# Mutating a minibinder against a bacterial DUF6924 protein

The target was a bacterial DUF6924 domain-containing protein. Its site combined helices and loops, with aromatic side chains lying among asparagines and acidic residues.

Target sequence: MPVSTLPQTLNSLVLRTDFSDDAAWHAVCAASSAPSPEGFAAGLSFVSELRFAGLTIEEVMALAGSPRRSFVFVVDGVTVRDSEMPILVIDLLREPGRWFRVVPARMWSVENNLSLANMDFANFADNVDPDGTFRGFG

Starting binder, 68 residues: MKIEVIIRHYKLKSKKYPYALEVLVKVDGFRLAIAFVSNKKFDKKTEREKVEKAVKKAIKLYEEALKQ

Co-folded model of the target and the binder:
């Protein structure tokens, strides 16, 4: 395989890996960027490049490069087919390969806390609903 | 400098850390959402300490952002 790395981005990376539905992709991008009622929003950089199509969690982890990123968001087939658009979150640093899903309305909480290293990835992963999706602390 | 703070308490499903304190801080439009988890409920003293920590962090990051 040619050496490749995840794109460097200004904000937290949201990587598209499912290209079956452009309208669903755009809906996910809009929903995950939307501010909370209090005005808090995730700082996100969306990447939609076919070379990332169909990547598994392991393959995404293999592309983590320099500077080392602590986590990544992935929009995959599960996200685009589910009406709640559960976005995959992958730990790349503390427990590499650990994952959970987050609904777009709570992206700001996950993104803010993880990007500032305020909370551990495990604090979110241990508090998902029974289906593996984080829908907020409450 | 205008600072606004919203404080929220949650009971979580986690067995190890079933309590969360979420502190939402806004400094002149710079926003920081910071959460703390604990095995004990956050009493008034602990809440004050965590809020002060969150506000100080938000101010520091805001000032760092202004240097760019």
């Amino acid at each position: 395989m040619p050496v490749s790395t995840l794109p460097q981005t200004l904000n937290s990376l949201v990587l598209r890996t499912d290209f079956s539905d452009d309208a669903a992709w755009h809906a996910v991008c809009a929903a995950s960027s939307a501010p909370s009622p209090e005005g808090f929003a995730a700082g996100l950089s969306f990447v939609s490049e076919l070379r990332f199509a169909g990547l598994t969690i392991e393959e995404v982890m293999a592309l983590a490069g320099s500077p080392r990123r602590s986590f990544v968001f992935v929009v995959d087939g599960v996200t685009v087919r589910d009406s709640e658009m559960p976005i995959l979150v992958i730990d790349l640093l503390r427990e590499p390969g650990r994952w959970f899903r987050v609904v777009p309305a709570r992206m700001w909480s996950v993104e803010n806390n993880l990007s500032l290293a305020n909370m551990d990835f495990a604090n979110f992963a241990d508090n998902v609903d029974p289906d593996g999706t984080f829908r907020g602390f409450g | 400098m205008k600072i606004e703070v919203i404080i929220r308490h949650y009971k979580l499903k986690s067995k190890k850390y079933p309590y969360a304190l979420e502190v939402l801080v806004k400094v002149d439009g710079f926003r920081l959402a910071i959460a703390f988890v604990s095995n004990k409920k956050f009493d008034k003293k602990t809440e004050r300490e965590k809020v002060e920590k969150a506000v100080k962090k938000a101010i520091k990051l805001y000032e760092e952002a202004l240097k760019q």

Each variant was compared with the parent, the best design at that point. All structures and binding changes were computed, and none was measured at the bench.

## 1. A35N

Binder Ala35, on strand 3, made backbone hydrogen bonds to target Asn113 and Asn118 and rested against Phe137. A35N was flagged in the prediction as probably looser than the parent. The variant could not be placed reliably, so crowding by the larger amide was only a guess.

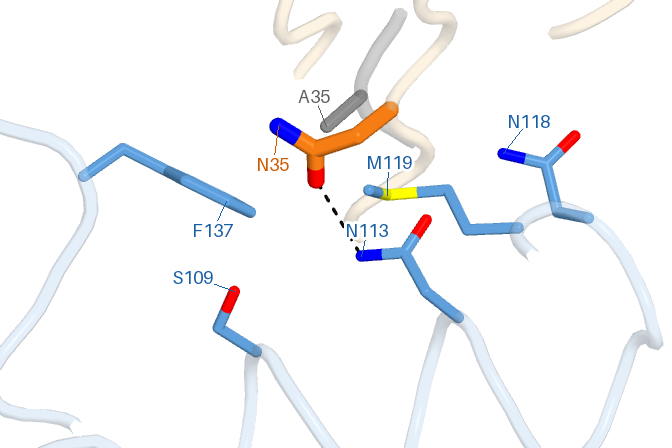
A35N near target Asn113, Asn118 and Phe137, with the old side chain gray, the new one orange and target residues blue. The close-ups each come from a single predicted structure, whose polar contacts are dashed; the text follows the consensus of the predictions, so the two can differ.

## 2. R31F

On the same strand, binder Arg31 lay against target Gly39 and Phe40. R31F left the binder's predicted hold looser than the parent's. No dependable complex emerged, but a rigid ring may have suited this loop less than flexible, polar arginine.

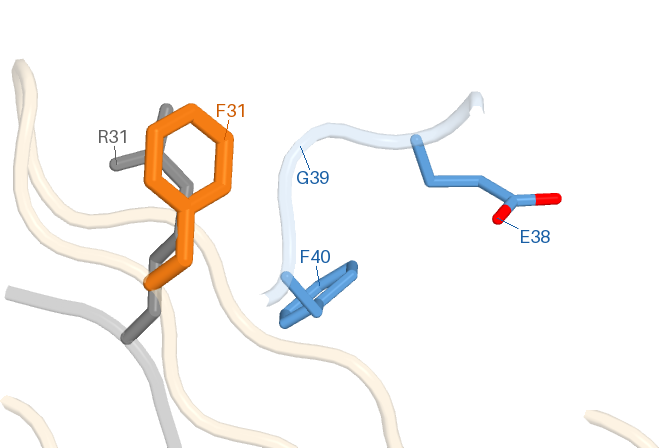
R31F beside target Glu38, Gly39 and Phe40.

## 3. I34L

Binder Ile34, also on strand 3, touched target Asn118. Under I34L, predicted binding was far better, and this variant became the parent. Leucine kept that contact, so the contact alone did not explain the gain. Moving the branch away from the backbone perhaps let the strand settle better.

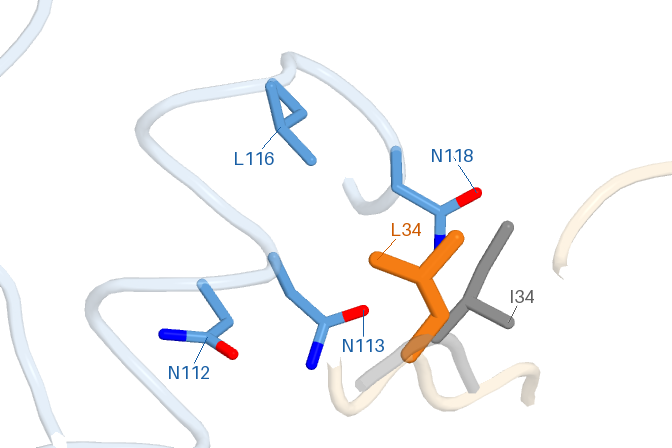
I34L with target Asn112, Leu116 and Asn118.

## 4. E22V

Binder Glu22, on strand 2, only grazed target Trp108, Ser109 and Phe137. According to the prediction, the E22V variant bound far worse than the parent. Its position on the target was uncertain, and the faint original contacts did not account for so large a loss.

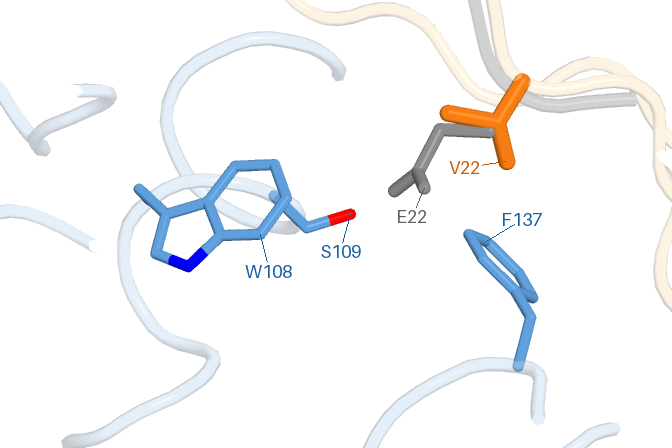
E22V laid onto the parent's pose, near target Trp108, Ser109 and Phe137.

## 5. A35R

The methyl of binder Ala35 sat by target Phe137, where the strand bonded to target Asn113 and Asn118. The modelled interface after A35R was plausibly far less stable. No reliable arrangement was found; arginine was probably too long for so close an approach.

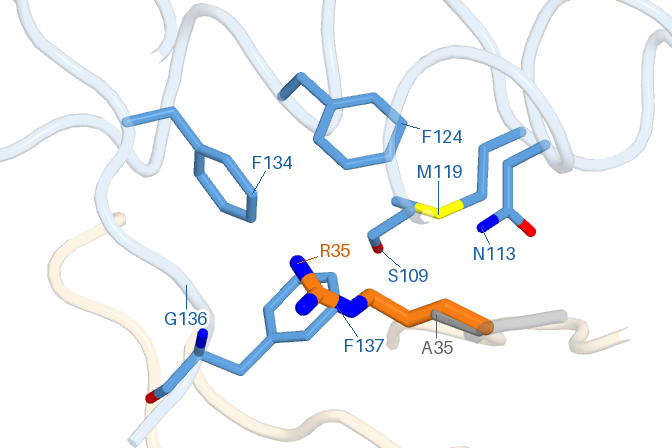
A35R laid onto the parent's pose, among target Asn113, Met119, Phe124 and Phe137.

## 6. L34M

Binder Leu34 leaned on target Asn118. As a result of L34M, predicted affinity decreased. Methionine still reached Asn118, but binder Ala33 lost a backbone hydrogen bond to target Asn112, and binder Leu61, on the helix, left target Leu116. The unbranched chain apparently seated its neighbours less well.

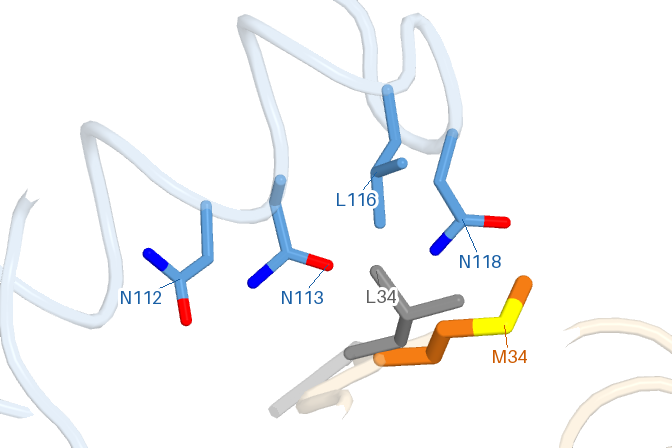
L34M with target Asn112, Leu116 and Asn118.

## 7. A35S

A35S added a hydroxyl to binder Ala35, which met target Asn113, Asn118 and Phe137. The prediction marked it as probably tighter than the parent, and it was carried forward with I34L. Serine preserved the backbone bonds and the ring contact. Its hydroxyl was presumably small enough to fit and well suited to the nearby amides.

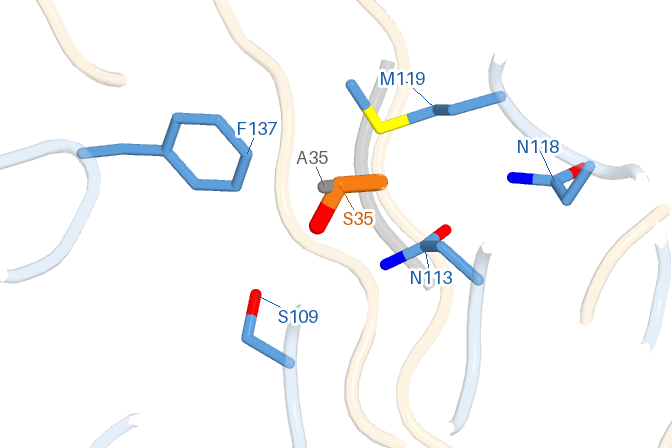
A35S among target Asn113, Asn118 and Phe137.

## 8. S35T

S35T put a methyl on binder Ser35, whose backbone bonded to target Asn113 and Asn118 beside Phe137. It left the modelled hold looser than the parent's. Threonine retained those contacts and also reached target Met119, so the extra touch may have reflected crowding.

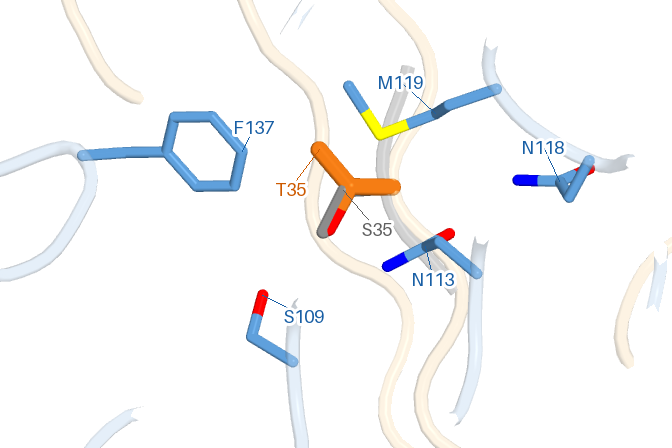
S35T near target Asn113, Met119 and Phe137.

## 9. S14L

Binder Ser14, in a loop, made a backbone hydrogen bond to target Asn127. Under S14L, predicted binding was essentially unaffected, and the parent was kept. Leu14 found no lasting partner and binder Leu12 slipped off Asn127, while binder Lys15 bonded to the backbone of target Asn127 and Val128. The loop seemed to trade comparable contacts.

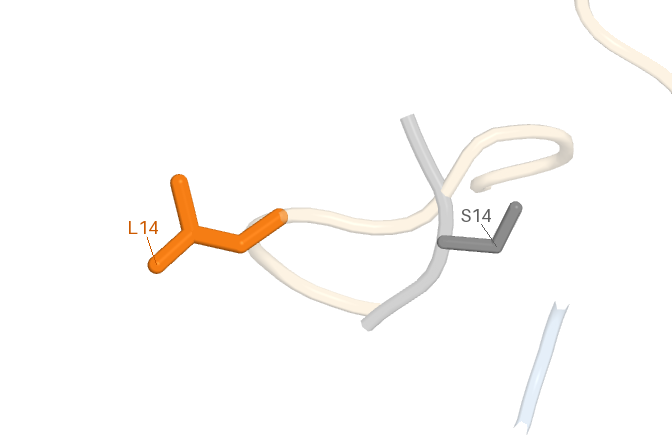
S14L with the parent laid onto the new pose and no target residue close enough to draw.

## 10. A33S

Binder Ala33, on strand 3, nestled against target Phe40 and Trp108 and made a backbone bond to Asn112. The A33S variant was predicted to bind far worse than the parent. Serine added a hydrogen bond to target Asn112 but lost Phe40. Burying a hydroxyl beside aromatic rings probably cost more than the bond repaid.

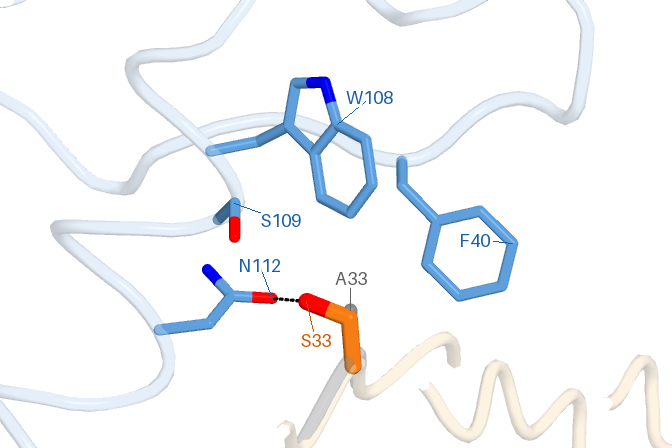
A33S beside target Phe40, Trp108 and Asn112.

## 11. L34S

L34S shortened binder Leu34, which lay against target Asn118. The computed interface afterwards was plausibly much less stable. Serine hydrogen-bonded to Asn118, but backbone bonds from binder Ala33 to target Asn112 and binder Ser35 to target Asn118 disappeared, as did binder Leu61's contact with target Leu116. Leucine's bulk likely supported that whole arrangement.

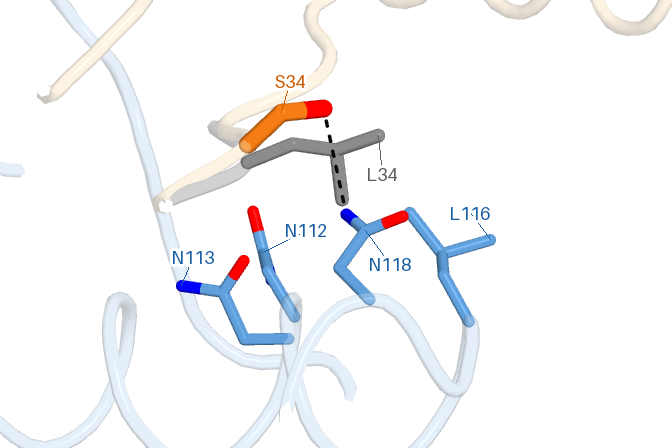
L34S with target Asn112, Leu116 and Asn118.

## 12. S35L

Binder Ser35 tied the strand to target Asn113 and Asn118 and touched Phe137. With S35L, expected affinity fell sharply. The variant had no trustworthy placement, consistent with too little room for leucine.

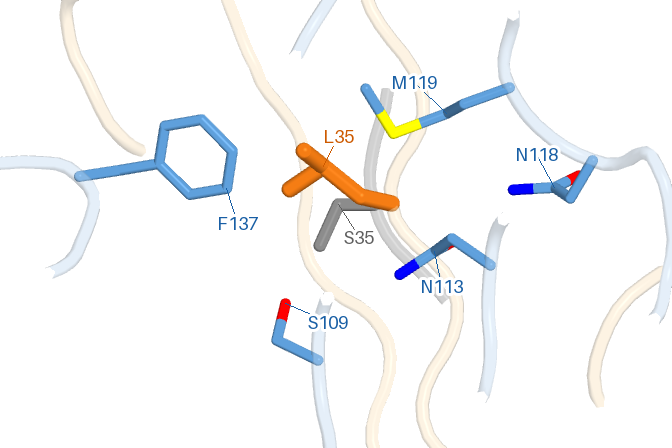
S35L among target Asn113, Met119 and Phe137.

## 13. S35N

S35N exchanged the hydroxyl of binder Ser35 for an amide, next to target Asn113, Asn118 and Phe137. The prediction flagged it as probably far looser than the parent. Asparagine kept the backbone bonds and hydrogen-bonded to target Ser109 and Asn113. Elsewhere, binder Lys16 paired with target Asp126, and binder Val37 reached target Met119. These gains did not explain the loss, though accommodating the amide may have strained the fit.

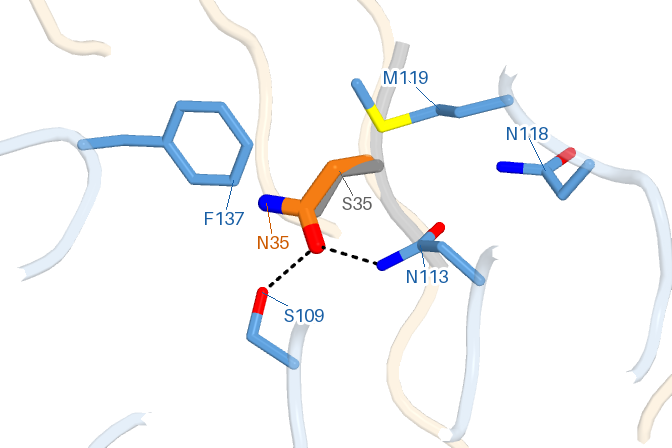
S35N near target Ser109, Asn113 and Phe137.

## 14. L12D

Binder Leu12, in the loop, contacted target Asn127 and Phe137. According to the prediction, the L12D variant bound better than the parent, and the mutation joined I34L and A35S. Aspartate merely brushed Phe137, but binder Lys15 now lay against target Asn127 and Val128 and formed a salt bridge with Asp129. The benefit probably came indirectly, through a rearranged loop.

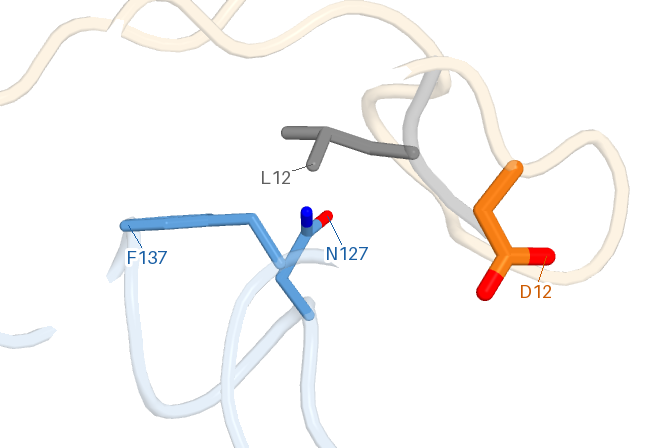
L12D beside target Asn127 and Phe137.

## 15. Y17K

Binder Tyr17, further along the loop, rested on target Asn127 and made a backbone bond to it. After Y17K, the modelled interface was plausibly less stable. Lysine kept the bond but lost the packing, suggesting that the flat ring covered the asparagine better.

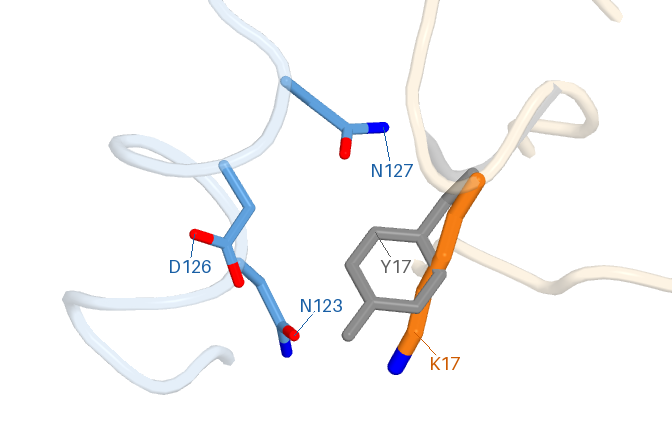
Y17K near target Asn123, Asp126 and Asn127.

## 16. R31W

In this parent, binder Arg31 hydrogen-bonded to the backbone of target Glu38 and Gly39 and lay along Gly39 and Phe40. As a result of R31W, computed affinity dropped steeply. Tryptophan touched target Phe40 and Ala41 without those bonds, and binder Glu22 shifted from target Trp108 to Phe137. As with phenylalanine, aromatic surface seemed a poor substitute for arginine's hydrogen-bond donors.

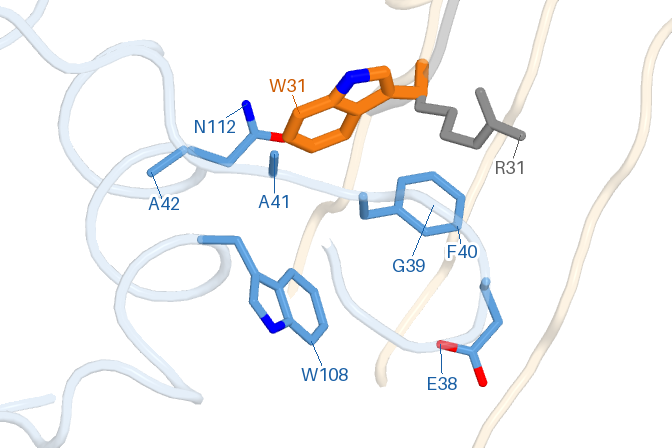
R31W with target Glu38, Gly39, Phe40 and Ala41.

## 17. L34Q

L34Q placed an amide where binder Leu34 met target Asn118. Under this mutation, predicted binding was worse. Glutamine kept that contact, and binder Leu24 and Lys26 reached target Glu38. However, strand 3 lost its backbone bonds to target Asn112 and Asn118, and binder Glu22 left target Trp108. Again, leucine's shape appeared to position the strand.

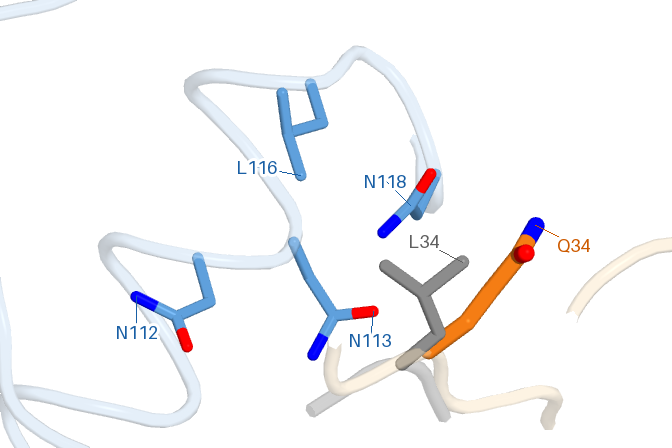
L34Q with target Asn112, Leu116 and Asn118.

## 18. E22S

Binder Glu22 by now lay against target Trp108. The E22S variant was predicted to bind far worse than the parent. Serine only skimmed target Phe137, and binder Lys53 lost its hydrogen bond to target Asn118, although binder Lys26 gained target Phe40. Together with E22V, this suggested that glutamate's length or charge mattered, without separating the two.

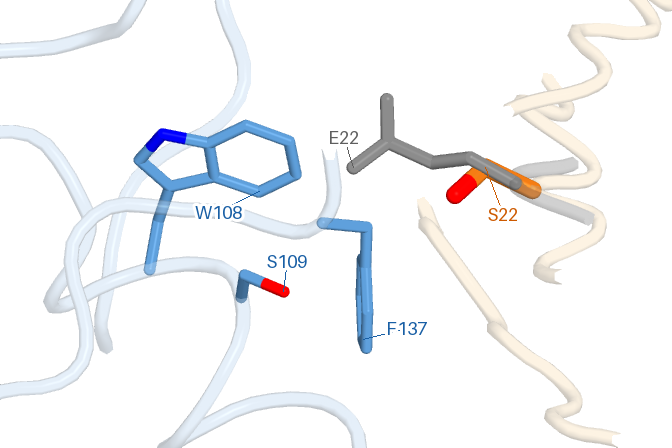
E22S near target Trp108, Ser109 and Phe137.

## What this target wants

The best design carried L12D+I34L+A35S and was predicted to bind far better than the start, with a confidently modelled interface.

Final sequence: MKIEVIIRHYKDKSKKYPYALEVLVKVDGFRLALSFVSNKKFDKKTEREKVEKAVKKAIKLYEEALKQ

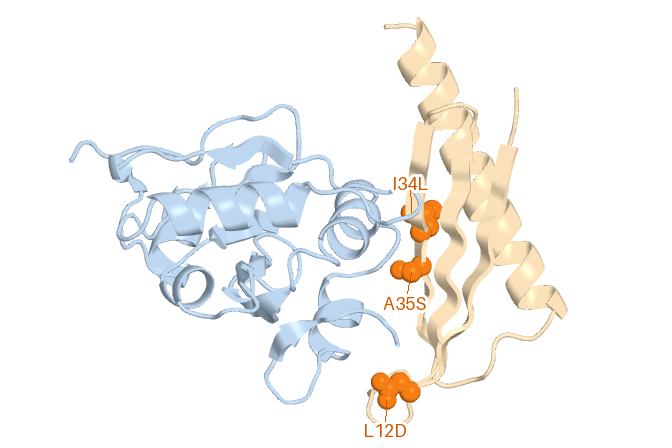
The final complex, with the target pale blue, the binder pale orange and the L12D, I34L and A35S side chains as orange spheres.

The predictions favored an interface built on binder strand 3, with backbone bonds to target Asn112, Asn113 and Asn118. Along that strand they preferred arginine at 31 for the target's Glu38–Phe40 loop, small nonpolar alanine at 33 against target Phe40 and Trp108, and leucine at 34. Position 35 did best with serine, which in the final model made a further hydrogen bond to target Asn113.

Around this core, they favored binder Glu22 against target Trp108, binder Tyr17 on target Asn127, and aspartate at binder position 12, with nearby lysines meeting target Asp126 and Asp129. They disfavored aromatics at binder position 31, a hydroxyl at 33, polar or unbranched replacements at 34, anything larger than serine at 35, and shorter neutral residues at 22, even when the variant gained new contacts.